Reading the interface of a minibinder designed against barstar

The starting design was an 84-residue minibinder that laid its third helix against a mostly helical face of barstar, the barnase inhibitor, here from Sharpea.

Target sequence: MMNTYYLDLTSCKEKQDLYKLFEALPAEVHPDNLDALYDMLTSITQETKLIINNYEGYQACYPEYFNVFIELCKDAQNNNNLLDIHFLQ

Starting binder sequence: MSEKEKIIKKQEKLAKKAIKVFEKNLPSSEEAKKEVYEAVEKATEEFVEKIYGGADRDIATFQHNRVIHRLAKKYGVDVKEIFQ

In silico complex, binder last:
């Protein structure tokens, strides 16, 4: 069973708002930093698709943090074959 | 102790623990042990430079931990002994 989650960054005005979007995912502990987010994503046990969209504003405000977030997502996919993450504008 | 010194001490302690766990669990390969030691030491030096240079602490910590995770995947070592 595939679970698809749409993570819309339109309302993310502060760096930490990114983590509010992940509250929609079923997790025992919701992350508030990159290391905890990586741990959560690599621990997912159900087939999960994440659609990350409308990120231009967030990326413009936090370009370095967002680039690391992208690399985090790629690395998590490489370490969890149940996880499929797509970045759409 | 400053906040930067606390964070550095935490990651240096983690690095030392990681090296010990790798050395205990790696196959008998001096080449692999040398690779792990050098990679972790280099990553720790870069982490320290980033913290004192004012880098985002969340980013720097994540990037340091990623080196350990990649080595663990490469050599089949369980990271739970390292990160508790």
């Amino acid at each position: 069973m595939m679970n698809t989650y749409y993570l819309d960054l339109t309302s993310c005005k502060e760096k930490q708002d990114l983590y509010k979007l992940f509250e929609a995912l079923p997790a025992e502990v919701h992350p508030d930093n990159l290391d905890a987010l990586y741990d959560m994503l690599t621990s997912i046990t159900q087939e999960t698709k994440l659609i990350i969209n409308n990120y231009e504003g967030y990326q413009a405000c936090y370009p370095e943090y967002f680039n690391v977030f992208i690399e985090l997502c790629k690395d998590a996919q490489n370490n969890n074959n149940l996880l499929d993450i797509h970045f759409l504008q | 102790m400053s906040e930067k010194e606390k964070i550095i001490k935490k990651q240096e302690k983690l690095a030392k623990k990681a090296i010990k766990v790798f050395e205990k669990n790696l196959p008998s390969s001096e080449e692999a042990k040398k690779e792990v030691y050098e990679a972790v030491e280099k990553a720790t030096e870069e982490f320290v430079e980033k913290i004192y240079g004012g880098a985002d602490r969340d980013i720097a910590t994540f990037q340091h931990n990623r080196v350990i995770h990649r080595l663990a995947k490469k050599y089949g070592v369980d990271v739970k002994e390292i990160f508790q």

At the center, binder F62 rested against target L34, Y38, V68 and L72, and binder I59 against target E64, Y65 and V68. Binder D58 nestled beside target N33, hydrogen-bonding to Y65 and the backbone of L34. Around this core, binder D56 and R66 formed salt bridges with target K15 and D75, respectively. Binder N65 hydrogen-bonded to target D35, and binder K73 reached target N78 and N79.

All structures and effects on binding described here were computed, and none was measured. Each variant carried one replacement in the binder and was compared with the running best, initially the starting design.

The first variant, D56→E, scored level with the start and was not kept. The longer acid preserved this loop residue's salt bridge to target K15 and also touched target Y65, while binder R70 paired with target D75. Either length of acid apparently served the lysine equally well.

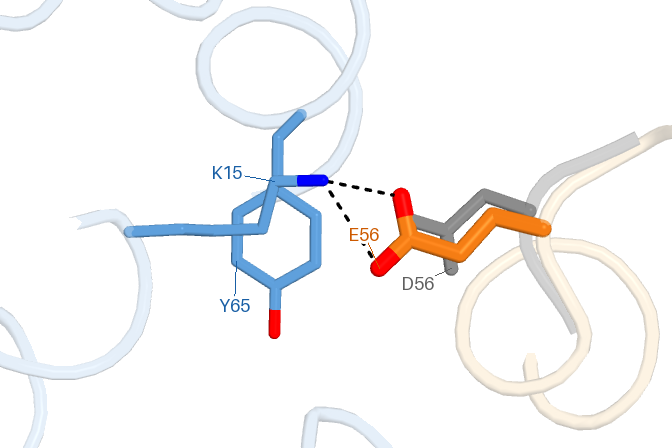
D56→E beside target K15 and Y65, with the old side chain in gray, the new one in orange and target residues in blue. Dashes in these pictures mark polar contacts in a single prediction; the text follows the consensus of the predictions, so the two can differ.

F62→V ranked worse than the running best. The phenylalanine ring had spanned target L34, Y38, V68 and L72, whereas valine reached only L34 and D35. A short, branched side chain probably left much of this hydrophobic patch uncovered.

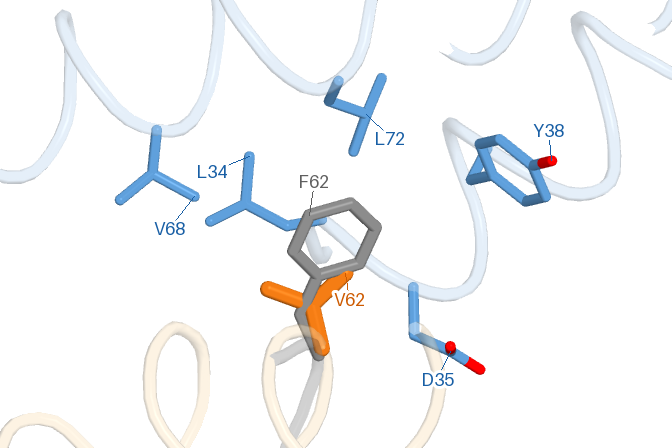
F62→V with target L34, D35, Y38, V68 and L72.

I59→D was predicted to weaken binding greatly. Isoleucine had lain against target E64, Y65 and V68, but with aspartate the binder could not be placed reliably, so there were no new contacts to inspect. Burying a carboxylate among nonpolar groups, close to the like charge of E64, would plausibly be costly.

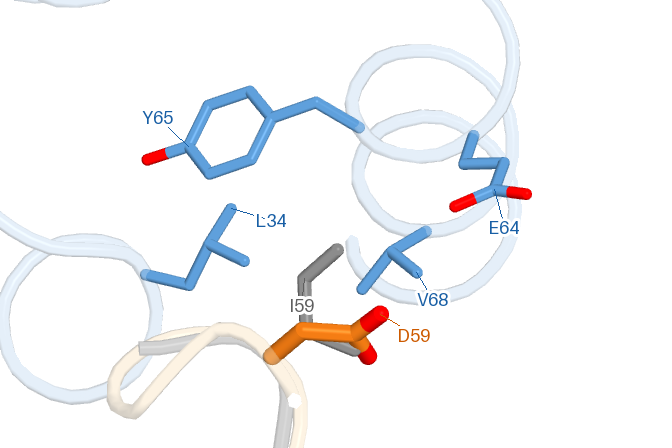
I59→D with target L34, E64, Y65 and V68.

F62→Y scored above the starting design and became the running best. Tyrosine covered target L34, Y38, V68 and L72 just as phenylalanine had, and binder R70 gained a salt bridge to target D75. The added hydroxyl had no evident partner, so the contacts did not clearly explain the gain.

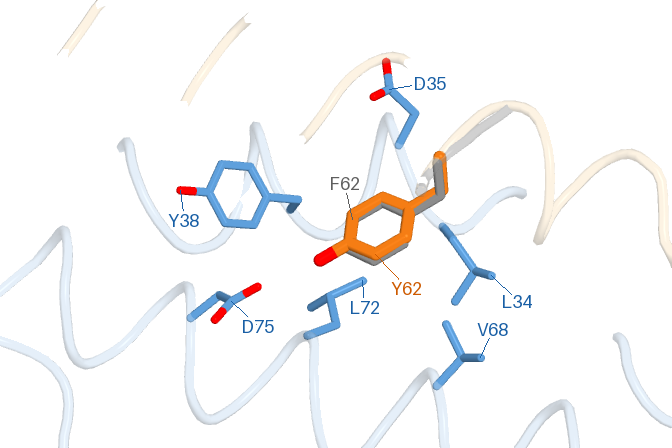
F62→Y among target L34, D35, Y38, V68, L72 and D75.

With tyrosine carried forward, R70→V was predicted to be harmless, though no improvement. Valine gave up the salt bridge to target D75 and found no lasting contact, and binder K73 sat less closely against target N79. The bridge seemed dispensable, perhaps because binder R66 also paired with D75.

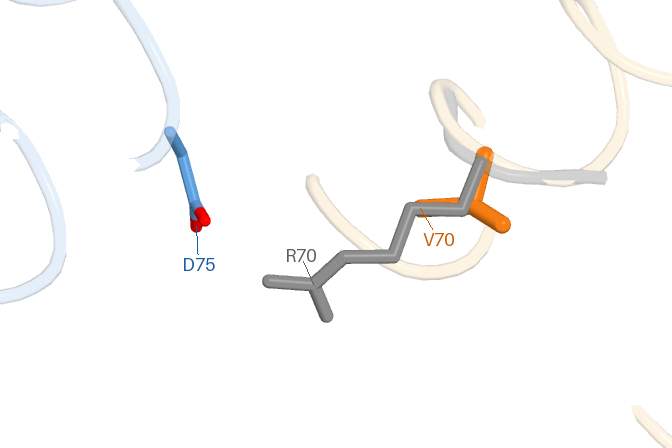
R70→V near target D75.

R66→E ranked alongside the running best. Arginine had hydrogen-bonded to target Y38 and lain against both it and D75, pairing with the latter's charge; glutamate instead put a negative charge beside D75. Meanwhile, binder Y62 hydrogen-bonded to D75, binder H69 met Y38, and binder K73 shifted from target N79 to the backbone of N78. These adjustments may have offset the expected repulsion.

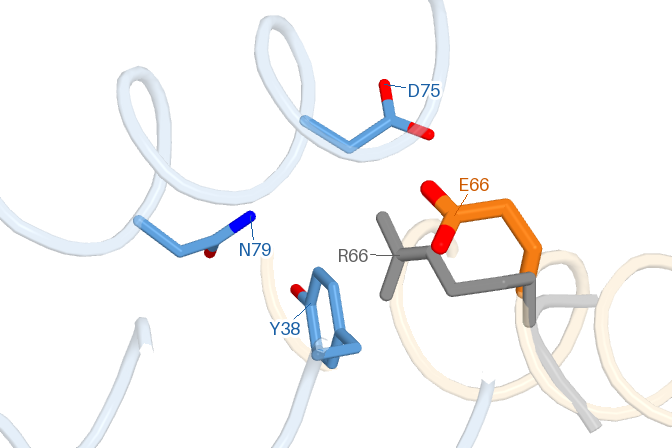
R66→E with target Y38, D75 and N79.

D58→Y was expected to reduce affinity sharply. Aspartate had fitted against target N33, L34 and Y65, hydrogen-bonding to the L34 backbone and to Y65. The tyrosine variant yielded no trustworthy bound arrangement. A bulky ring probably could neither fit this space nor reproduce the carboxylate's hydrogen bonds.

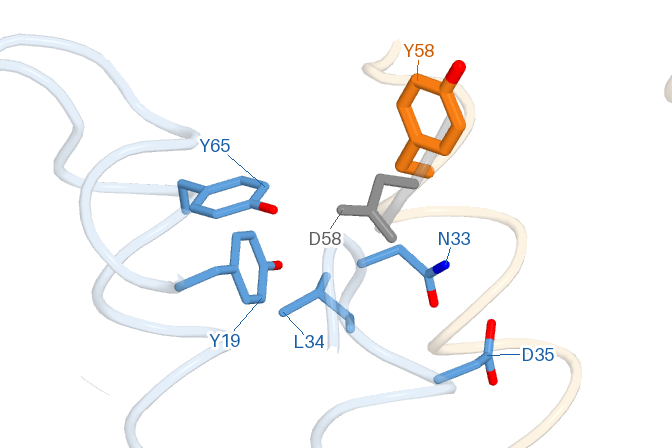
D58→Y with target Y19, N33, L34, D35 and Y65.

For R70→N, the ranking was essentially unchanged. Asparagine made no persistent contact in place of the salt bridge to target D75. Binder R66 also let go of D75, and binder K73 eased away from target N79. Since even the loss of both arginine bridges was tolerated, backup from R66 could not be the whole explanation; charge pairing at D75 seemed to contribute little.

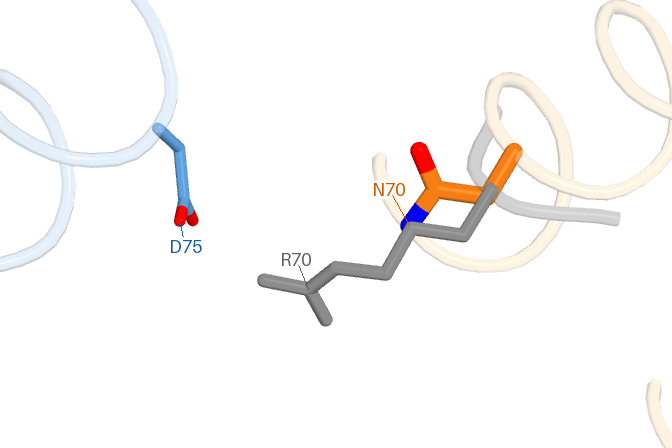
R70→N near target D75.

K73→D scored about the same as the running best. Lysine had lain against target N79 and hydrogen-bonded to it, while the shorter aspartate only grazed it. Polar contacts at a rim compete with water, which may be why this one was so easily spared.

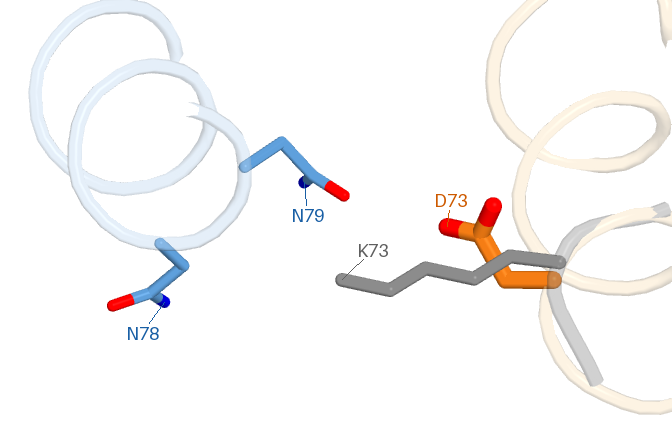
K73→D beside target N78 and N79.

I59→L was predicted to be harmful. Leucine touched the same target residues as isoleucine, namely E64, Y65 and V68. Elsewhere, however, binder D58 came near the like charge of target D35, binder Y62 also met D35, and binder K73 lost its close fit to target N79. Moving the side chain's branch point may have altered how the helix sat, suggesting that shape mattered here as well as hydrophobicity.

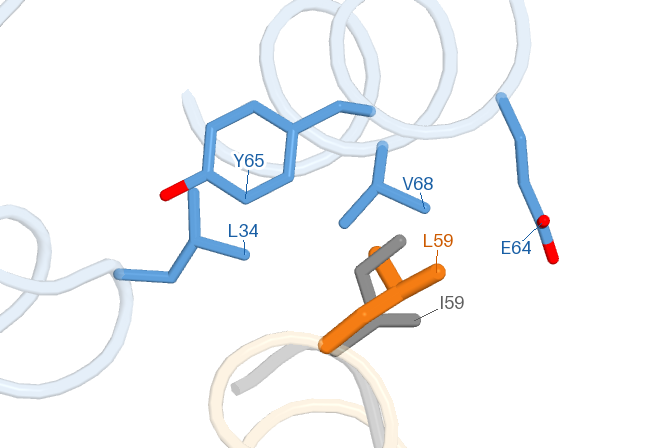
I59→L with target L34, E64, Y65 and V68.

The variant R66→K ranked neither better nor worse. Lysine kept the salt bridge to target D75 but lacked arginine's contacts with target Y38. Binder H69 met Y38 instead, and binder R70 lost its bridge to D75. Arginine's broad guanidinium group was apparently not required here.

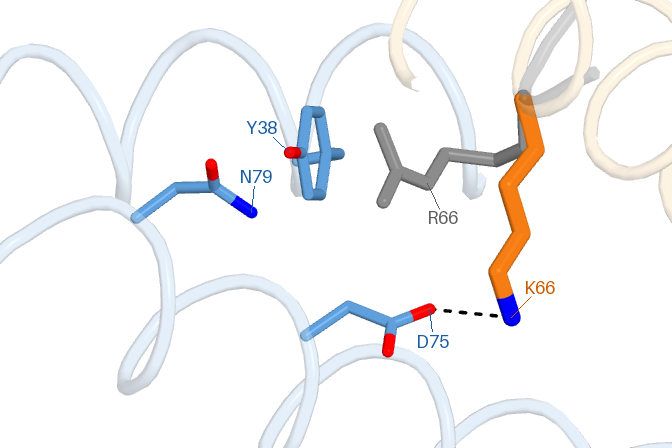
R66→K with target Y38, D75 and N79.

R66→Y was expected to leave affinity much as it was. Tyrosine lay against target Y38 and D75, offering D75 a hydrogen bond in place of the salt bridge, and binder R70's bridge disappeared too. Binder Y62 gained a hydrogen bond to D75, H69 touched target Y38, and K73 bonded to the backbone of target N78. Neutral contacts seemed to serve as well as charged ones.

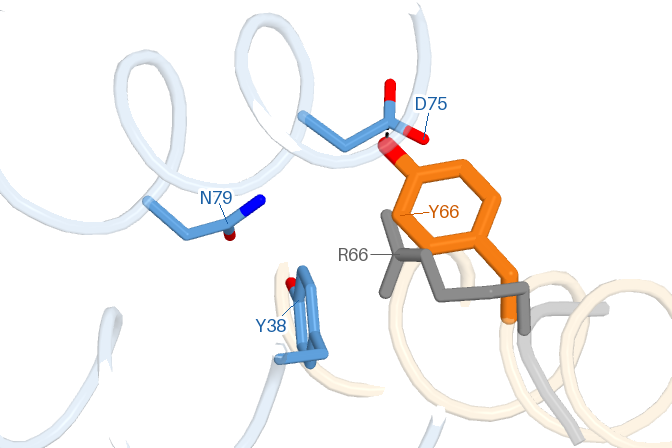
R66→Y with target Y38, D75 and N79.

Y62→M scored far below the running best. Methionine retained target L34 and V68 and touched D35, but lost Y38 and L72. Farther along the binder, R66 lost its hydrogen bond to target Y38, R70 its bridge to D75, and K73 its snug contact with N79. A flexible hydrophobic chain appeared to be a poor substitute for a broad, rigid ring.

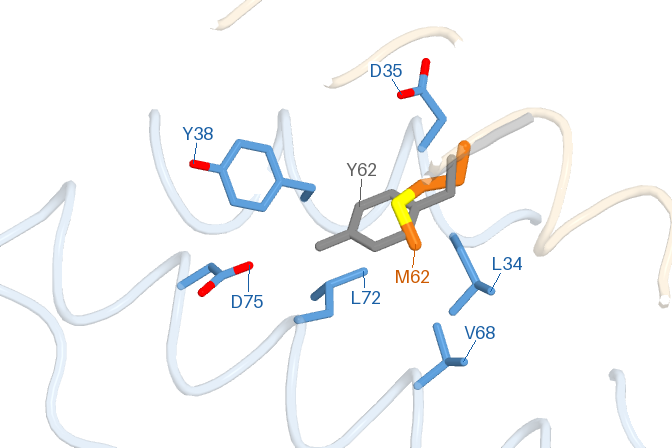
Y62→M among target L34, D35, Y38, V68, L72 and D75.

R66→F was predicted to be harmless. Phenylalanine rested against target Y38 and D75 without arginine's hydrogen bond or salt bridge, and the surrounding contacts rearranged as they had with tyrosine at this position. Acidic, basic and aromatic replacements had now all scored alike at binder position 66, so its chemistry seemed to matter little. None was carried forward.

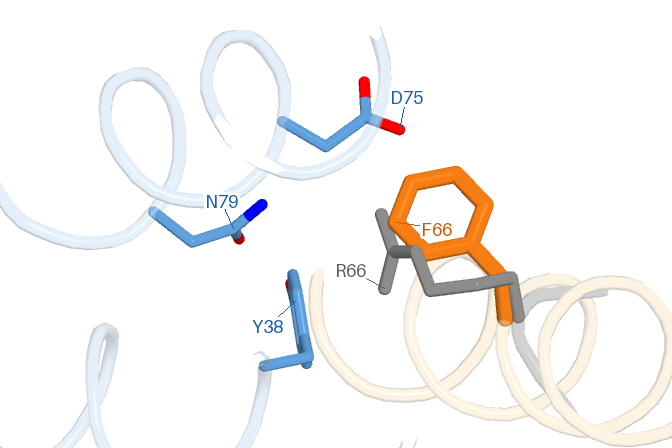
R66→F with target Y38, D75 and N79.

H69→R was predicted to strengthen binding, and it joined Y62 in the running best. Histidine had held no consistent contact, whereas arginine formed a salt bridge with target D35 and lay against target Y38. Binder Y62 also gained contact with D35 and a hydrogen bond to target D75, while binder R66 withdrew from Y38 and kept only its salt bridge to D75. Arginine's reach and positive charge probably suited an acid and an aromatic ring lying side by side next to the core.

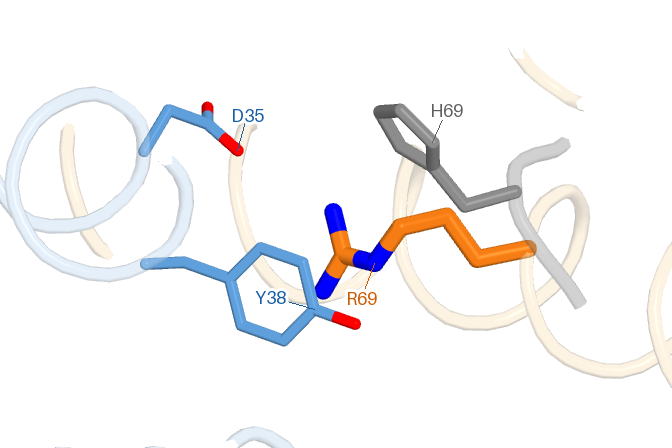
H69→R beside target D35 and Y38.

V79→Q scored on a par with the new running best and was set aside. This position lay in the binder's fourth helix, where neither valine nor glutamine maintained contact with the target. The change in polarity presumably had no opportunity to affect the interface.

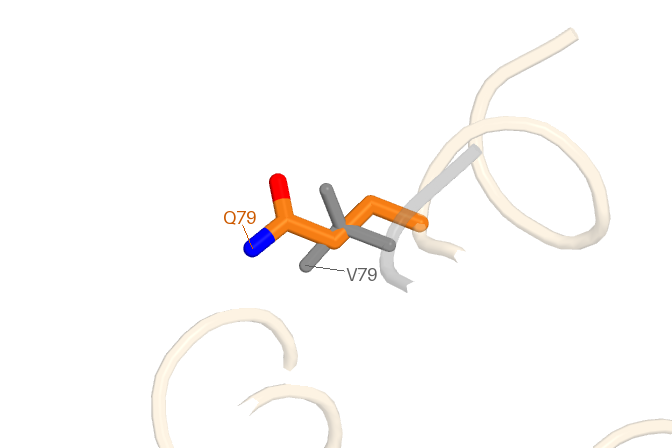
V79→Q, with no target residue near enough to be drawn.

Y62→F ranked better and became the running best, with R69 retained. Phenylalanine kept the ring's contacts with target L34, D35, Y38, V68 and L72, but gave up the hydrogen bond to D75, and binder D58 came near the like charge of target D35. Those changes did not account for the gain. Tyrosine had ranked better alongside H69, so the preference between the rings may have depended on binder position 69, or on subtle differences in the models.

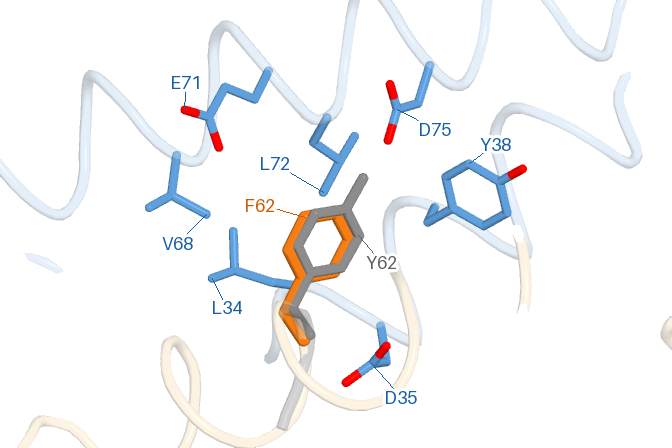
Y62→F among target L34, D35, Y38, V68, E71, L72 and D75.

F62→Q was expected to reduce affinity greatly. Glutamine reached only target L34 and L72, abandoning D35, Y38 and V68. Binder D58 no longer sat near the charge of target D35, but any relief was insufficient. As with valine and methionine, the likely problem was incomplete coverage of the patch, here compounded by a polar amide.

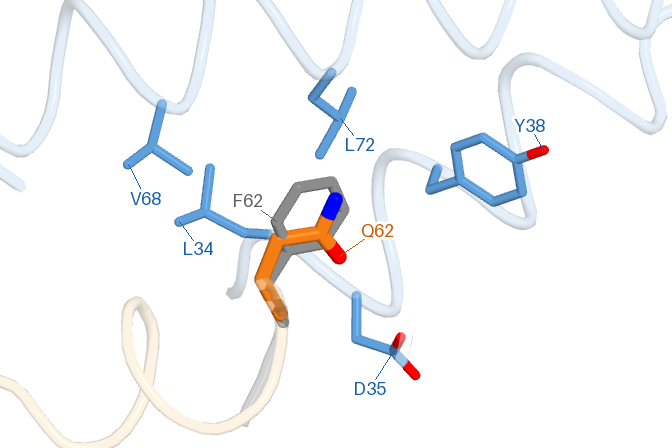
F62→Q with target L34, D35, Y38, V68 and L72.

The best design overall was therefore the one with F62 restored and R69 in place. It differed from the start only by H69→R, yet ranked far better and had a confidently predicted interface. In that model, binder Q63 hydrogen-bonded to target E71, binder R66 formed salt bridges with target E71 and D75, and binder R70 paired with D75.

Final binder sequence: MSEKEKIIKKQEKLAKKAIKVFEKNLPSSEEAKKEVYEAVEKATEEFVEKIYGGADRDIATFQHNRVIRRLAKKYGVDVKEIFQ

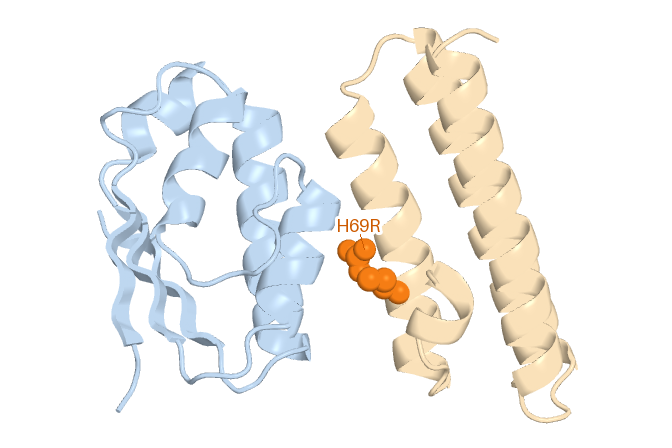
The whole final complex, with the target in pale blue, the binder in pale orange and the side chain that differs from the start as orange spheres.

For this target, the predictions favored an interface carried by binder positions 58, 59, 62 and 69. Position 62 called for an aromatic ring across target L34, Y38, V68 and L72, with phenylalanine preferred once R69 was present. Position 59 favored isoleucine against target E64, Y65 and V68, even over leucine. At 58, the small aspartate that hydrogen-bonded to target Y65 and the L34 backbone was worth preserving, although only one alternative was tried. At 69, arginine was favored for engaging target D35 and Y38 together.

The predictions argued against a nonaromatic side chain at binder position 62, an acid at 59 and a bulky ring at 58. Binder position 56 accepted either acid opposite target K15, and positions 66, 70, 73 and 79 tolerated every replacement tried without benefit. In these models, a close fit over the hydrophobic core and an arginine reaching target D35 counted for more than polar contacts around target D75 and N79.